# Side-chain replacements in a minibinder against a putative pterin-4-alpha-carbinolamine dehydratase

The target was the putative pterin-4-alpha-carbinolamine dehydratase of *Burkholderia cenocepacia*.

Target sequence: MIHKLTSEERKTRLEGLPHWTAVPGRDAIQRRLRFADFNEAFGFMTRVAIKAQEMNHHPEWFNVYNRVDVTLSTHDADGLTERDIELARFIDGAATHAQPGA

Starting binder sequence: MSEKEKREKDVERFADIIVEVVQKAAEEGNTDRKEILKAFEKKAKKHIKNERAFKYYKSAKEILKDLLIVYLAYMKGKVVYRKNWPKNG

Modelled complex:
């Protein structure tokens, strides 16, 4: 069963995700990444896409050249779940192999 | 090596192959999706040694099909916004 995080659970989980910010007006988190070039951004997106498929849980994202903006939320729960937290942690690991963006 | 570590290495291996194939396509100006997919299949085939590797190969192939949309947009100087996959619809 996919459970929407309570306010306390969300607060606790997000303390471990300092690069992620809450999306105003939505129970979602986002991170904006910038890489050295398109190739690095593409490699990042490739790794995240494979992980997301393994989890059957996918991000909303936006890419232009070296920039990737990622938003995480669980549509069926209308908010954040543990799946979003797991994927966010993976993304953070994948981003440390590339030049982080502002 | 733990099962988690083995899975992570398989993911990394096929991800590296995707990146290499697409980088080469970009250097050659190649935007033929079929040729790019065939190049991935040829290179990845050497690494399919067991059922686990075959599973990740199939997954990576499907991912490449979708990521080619991003690559083609890049070659055209366009932005891509998308839910790469519906979250259960």
């Amino acid at each position: 069963m996919i459970h929407k995080l309570t306010s306390e659970e969300r607060k606790t989980r997000l303390e471990g995700l300092p690069h992620w910010t809450a999306v105003p007006g939505r129970d979602a988190i986002q991170r904006r990444l910038r890489f050295a070039d398109f190739n690095e951004a593409f490699g990042f997106m490739t790794r995240v896409a494979i992980k997301a498929q393994e989890m059957n849980h996918h991000p909303e994202w936006f890419n232009v050249y070296n920039r990737v903006d990622v938003t995480l939320s669980t549509h069926d729960a209308d908010g954040l779940t543990e799946r979003d937290i797991e994927l966010a942690r993976f993304i953070d690991g994948a981003a440390t192999h590339a030049q982080p963006g502002a | 090596m733990s099962e988690k570590e083995k899975r992570e290495k398989d993911v990394e291996r096929f991800a590296d192959i995707i990146v290499e194939v697409v980088q080469k396509a970009a250097e050659e100006g190649n935007t033929d999706r079929k040729e790019i997919l065939k190049a991935f299949e040829k290179k990845a085939k050497k690494h399919i040694k067991n059922e686990r590797a075959f599973k990740y190969y199939k997954s990576a192939k499907e991912i490449l099909k979708d990521l080619l949309i991003v690559y083609l947009a890049y070659m055209k100087g366009k932005v891509v916004y998308r839910k790469n996959w519906p979250k259960n619809g």

All structures and outcomes below were predicted computationally rather than measured, and real binding may differ.

## 1. Y74F

Y74F left predicted affinity about the same, and the starting design remained the incumbent. In binder helix 3, Tyr74 rested against target Phe38 and Tyr65, and phenylalanine kept both partners. The aromatic ring therefore seemed to supply the contact, with little contribution from the hydroxyl.

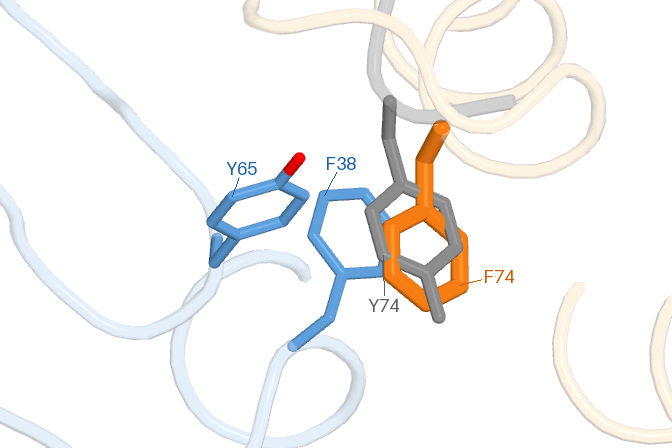
Y74F beside target Phe38 and Tyr65, with the old side chain in gray, the new one in orange and target residues in blue. The close-ups each come from a single predicted structure, whose polar contacts are dashed; only those that persist from model to model count as bonds in the text.

## 2. V22L

V22L was expected to reduce affinity greatly and was discarded. Val22, in binder helix 1, had lain against target Phe42, but the mutant could not be placed reliably on the target. Leucine is also hydrophobic but reaches farther, so it may have crowded a closely fitted site.

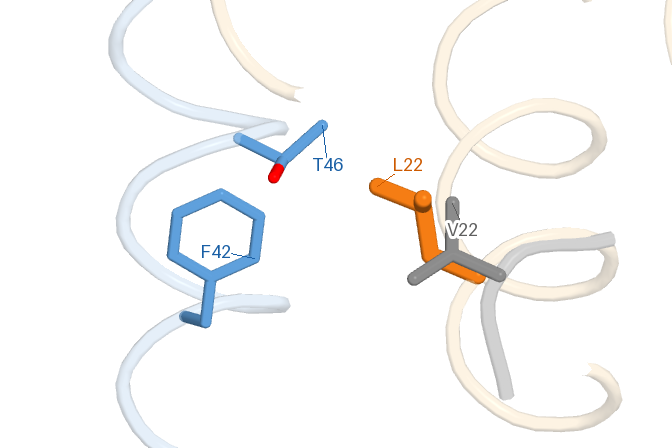
V22L near target Phe42 and Thr46, with the old binder superimposed on the new pose.

## 3. I63F/Y71M/N84I

Predicted affinity was far lower for I63F/Y71M/N84I, so the incumbent stood. Binder Ile63 had sat against Ala49, Ile50 and Gln53 of a target helix. Binder Tyr71 had only grazed target Phe38 and Phe42, as binder Asn84 had target Pro59. The mutant's binding geometry was uncertain. A bulky ring at the most engaged of these positions, 63, was a plausible cause, although no replacement was tested alone.

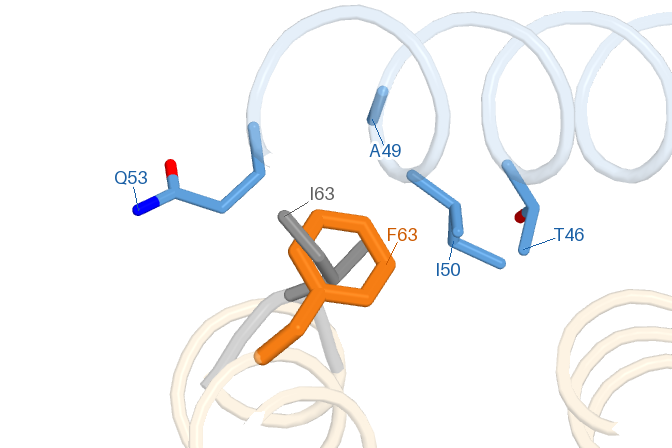
I63F with target Thr46, Ala49, Ile50 and Gln53.

## 4. S59Q

The modelled interface was neither better nor worse with S59Q, which was not retained. Ser59, in binder helix 3, scarcely reached target Gln53, whereas the longer glutamine lay against it. Extending a polar side chain to this polar neighbour apparently offered little.

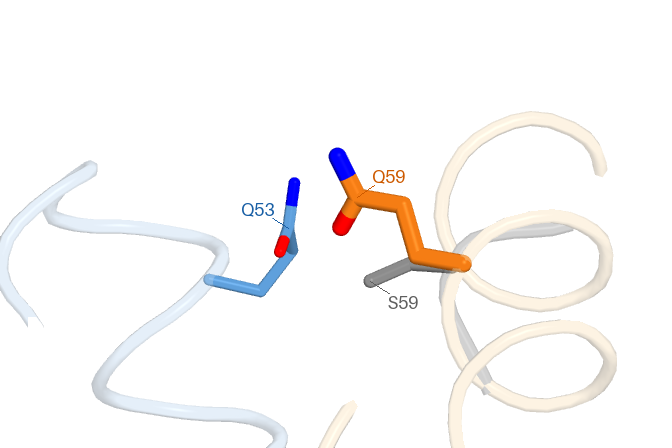
S59Q beside target Gln53.

## 5. Q23M/I63A/Y74F

Q23M/I63A/Y74F was expected to enhance affinity greatly and became the incumbent. Binder Met23 kept the glutamine's contact with target Asn39 and also reached Phe42, a suitable partner for a flexible nonpolar chain. Binder Ala63 still met target Ala49 and Ile50 but no longer Gln53. Nearby, binder Tyr56, Ala60 and Glu62 settled against target Glu54, Ile50 and Gln53, respectively, suggesting that the smaller residue let helix 3 sit closer.

Binder Phe74 preserved the contacts with target Phe38 and Tyr65. As Y74F had been neutral alone, the gain probably involved one or both of the other replacements, whose effects could not be separated.

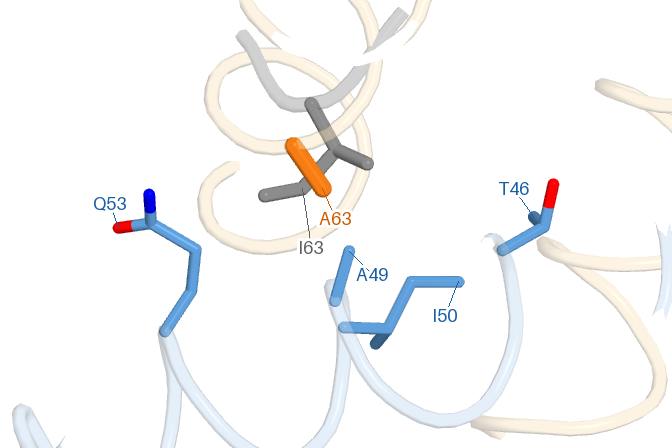
I63A with target Thr46, Ala49, Ile50 and Gln53.

## 6. R82L

With R82L, predicted affinity hardly moved, and the incumbent was kept. Arg82, in the binder's strand, had leaned on target Phe62. Leucine instead met target Trp61 and formed a backbone hydrogen bond with it. Elsewhere, the salt bridge from binder Asp16 to target Arg47 disappeared, so gains and losses may have cancelled.

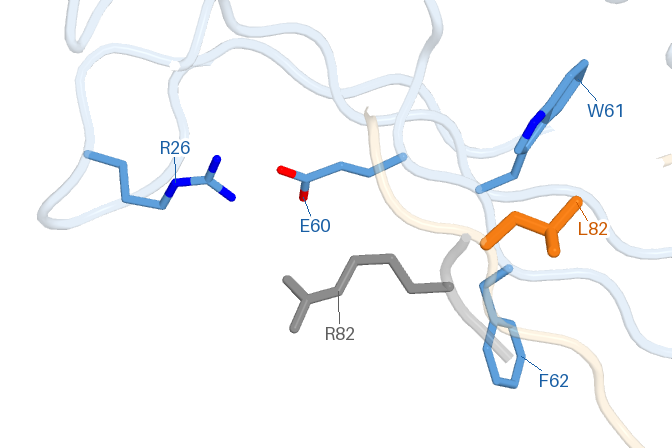
R82L with target Arg26, Glu60, Trp61 and Phe62.

## 7. R82M/G89N

The R82M/G89N mutant was expected to bind about as well as the incumbent and was set aside. Like leucine, binder Met82 exchanged target Phe62 for packing and backbone pairing with Trp61. The binder's terminal Gly89 had brushed target Ile2, Asp76 and Arg83, while asparagine found no lasting partner. The rearranged strand contacts again brought no evident advantage.

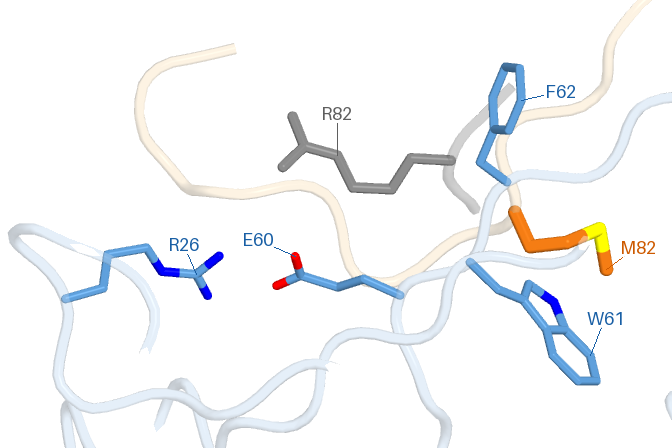
R82M with target Arg26, Glu60, Trp61 and Phe62.

## 8. K87G/N88R

K87G/N88R made no appreciable difference to predicted affinity and was not carried forward. Both original residues, in the binder's tail, had made only glancing contact. Gly87 and Arg88 each formed a backbone hydrogen bond to target Asn56, and Arg88 added a hydrogen bond to target His75 and a salt bridge with Asp76. However, binder Glu12 lost its salt bridge with target Arg47, which may have offset these additions.

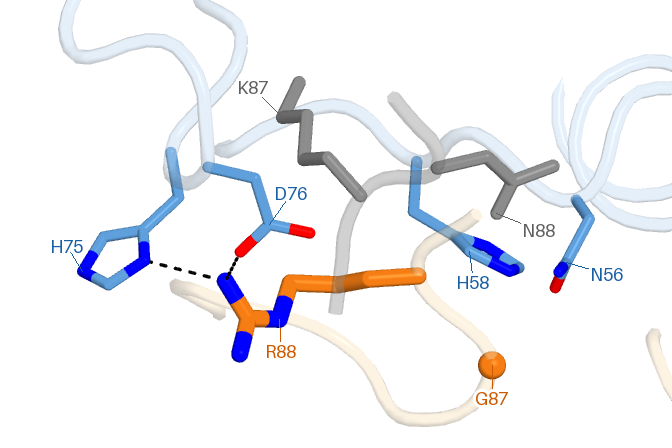
N88R and K87G near target Asn56, His58, His75 and Asp76, with the old binder superimposed on the new pose.

## 9. E62K/N88S

Predicted affinity was essentially unchanged by E62K/N88S, and the incumbent remained. Binder residue 62 lay against target Gln53 as either glutamate or lysine, suggesting that this neutral partner was indifferent to charge. Binder Ser88 had no persistent contact, but the asparagine it replaced had offered little to lose.

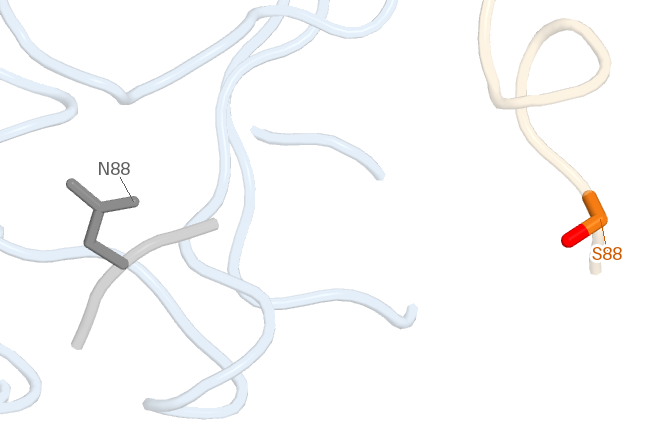
N88S, with the old binder superimposed on the new pose and no target residue near enough to be drawn.

## 10. V11S/A15F/K83W

The modelled interface deteriorated sharply with V11S/A15F/K83W, and the mutant was rejected. Binder Val11 had covered target Ile50, a hydrophobic contact that serine did not maintain. Binder Ala15 had touched target Arg47, while phenylalanine spread across Gly43, Thr46 and Arg47. Target Arg47 also lost its packing with binder Glu12 and its salt bridge with binder Asp16. Binder Trp83 kept the lysine's contact with target Trp61 and added backbone pairing. Disruption along helix 1 was thus the likelier explanation, though no single replacement could be blamed.

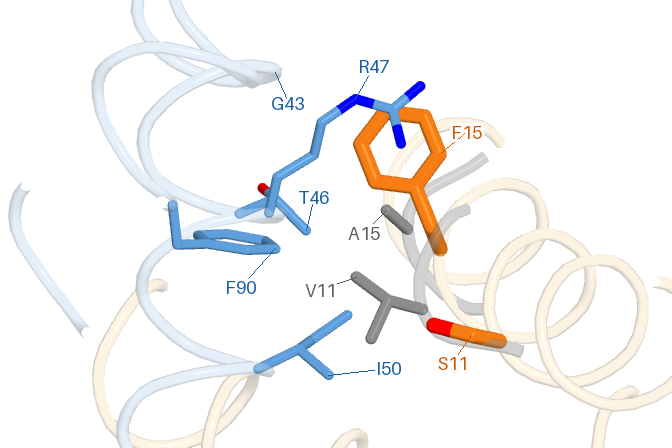
A15F and V11S with target Gly43, Thr46, Arg47, Ile50 and Phe90.

## 11. Y56Q/N88S

Y56Q/N88S was expected to be neither a stronger nor a weaker binder and was not adopted. Binder Tyr56 had rested on target Glu54, and glutamine substituted a hydrogen bond to the same residue. Binder Ser88 this time lay against target Asp76, which the asparagine had only skimmed. Both positions appeared to tolerate a smaller polar residue.

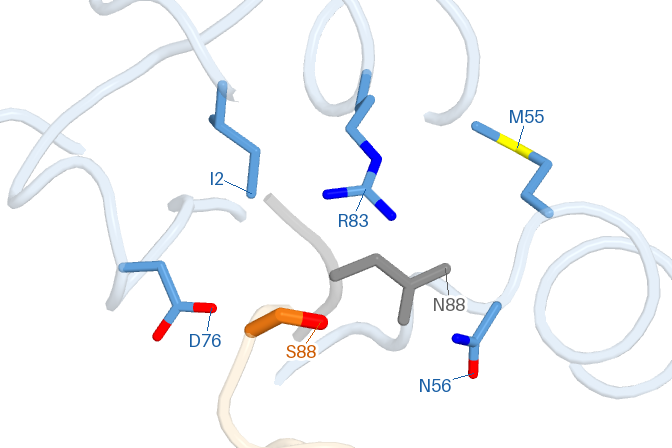
N88S with target Ile2, Met55, Asn56, Asp76 and Arg83.

## 12. Y81W/K87S/G89L

For Y81W/K87S/G89L, predicted affinity stayed level with that of the incumbent, which was retained. All three binder positions had been only lightly engaged. Trp81 now pressed on target Phe62, and Ser87 made a backbone hydrogen bond to target His58. Leu89 met target Asn56, His57 and Arg83 and paired its backbone with His75. Losses elsewhere, including the salt bridge from binder Asp16 to target Arg47, may have balanced these gains.

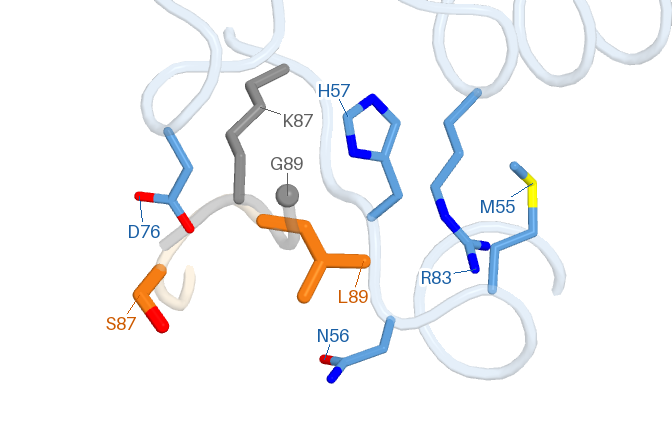
G89L and K87S near target Met55, Asn56, His57, Asp76 and Arg83, with the old binder superimposed on the new pose.

## 13. S59I/G89N

The modelled interface improved with S59I/G89N, which became the incumbent. Binder Ser59 had fallen just short of firm contact with target Ile50, Gln53 and Glu54, whereas isoleucine fitted against all three. Binder Asn89 formed a backbone hydrogen bond to target Arg83, which glycine had merely brushed.

Since G89N had brought no gain alongside R82M, Ile59 seemed the likelier contributor. Its nonpolar bulk could cover target Ile50, which might explain why it differed from the polar glutamine tried earlier.

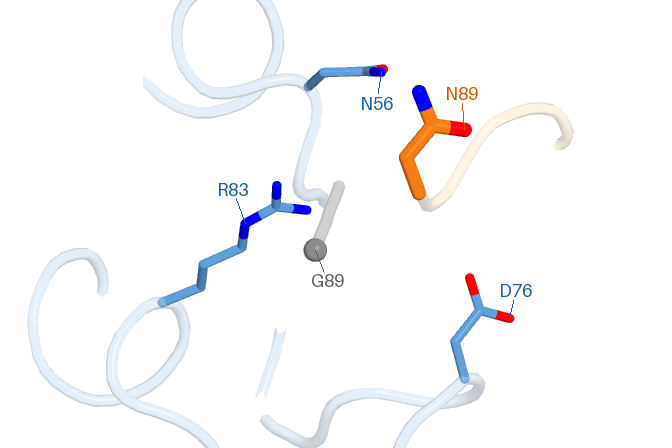
G89N near target Asn56, Asp76 and Arg83, with the old binder superimposed on the new pose.

## 14. R82M

Predicted affinity was higher with R82M alone, and this mutant became the incumbent. Arginine and methionine both lay against target Trp61 and paired with its backbone, and the only addition was packing between binder Val80 and target Asn63. The contacts therefore did not clearly explain the gain.

This mutant differed from the neutral R82M/G89N mutant only by S59I. That comparison supported a contribution from Ile59 and suggested that the value of Met82 depended on the surrounding sequence.

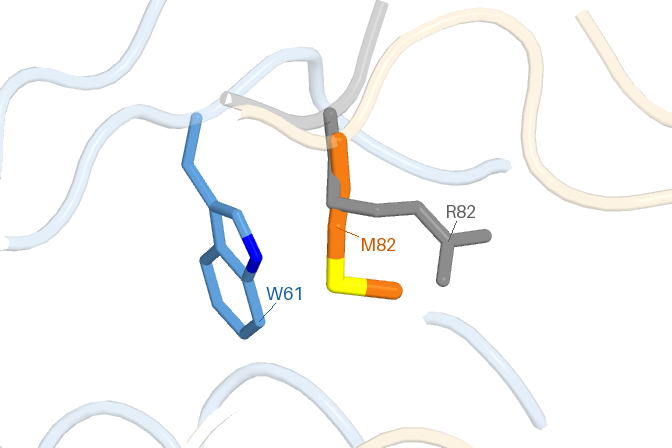
R82M beside target Trp61.

## The final design and what the predictions favored

The best design carried Q23M/S59I/I63A/Y74F/R82M/G89N and was expected to be a far stronger binder than the starting design.

Final binder sequence: MSEKEKREKDVERFADIIVEVVMKAAEEGNTDRKEILKAFEKKAKKHIKNERAFKYYKIAKEALKDLLIVYLAFMKGKVVYMKNWPKNN

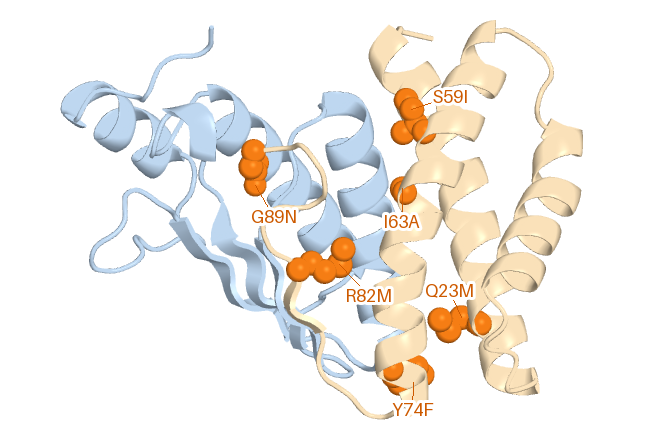
The final complex, with the target in pale blue, the binder in pale orange and side chains that differ from the start as orange spheres.

The predictions favored closely fitted nonpolar side chains along the target's helical face. From binder helix 1, Val11 covered target Ile50, while Ile18, Val22 and Met23 gathered around target Phe42. Acidic residues at binder positions 12 and 16 paired with target Arg47, beside a small Ala15. From helix 3, the preferred combination set a branched hydrophobic residue at 59 and alanine at 63 against target Ile50. Binder Leu67, Val70 and an aromatic ring at 74 continued this surface toward target Phe38.

At the target's strand, the models favored backbone pairing from binder residues 80 and 82 to Asn63 and Trp61, respectively, with methionine preferred at 82 only in the background containing Ile59. Binder Trp85 lay against target His58, Pro59 and Trp61. Binder positions 56, 62, 87 and 88 tolerated the replacements tried, and extra tail contacts did not reliably raise predicted affinity.

The clearest change to avoid was enlarging binder Val22 to leucine. On the weaker evidence of combined replacements, the predictions also disfavored bulky rings at binder positions 15 and 63 and a small polar residue at 11.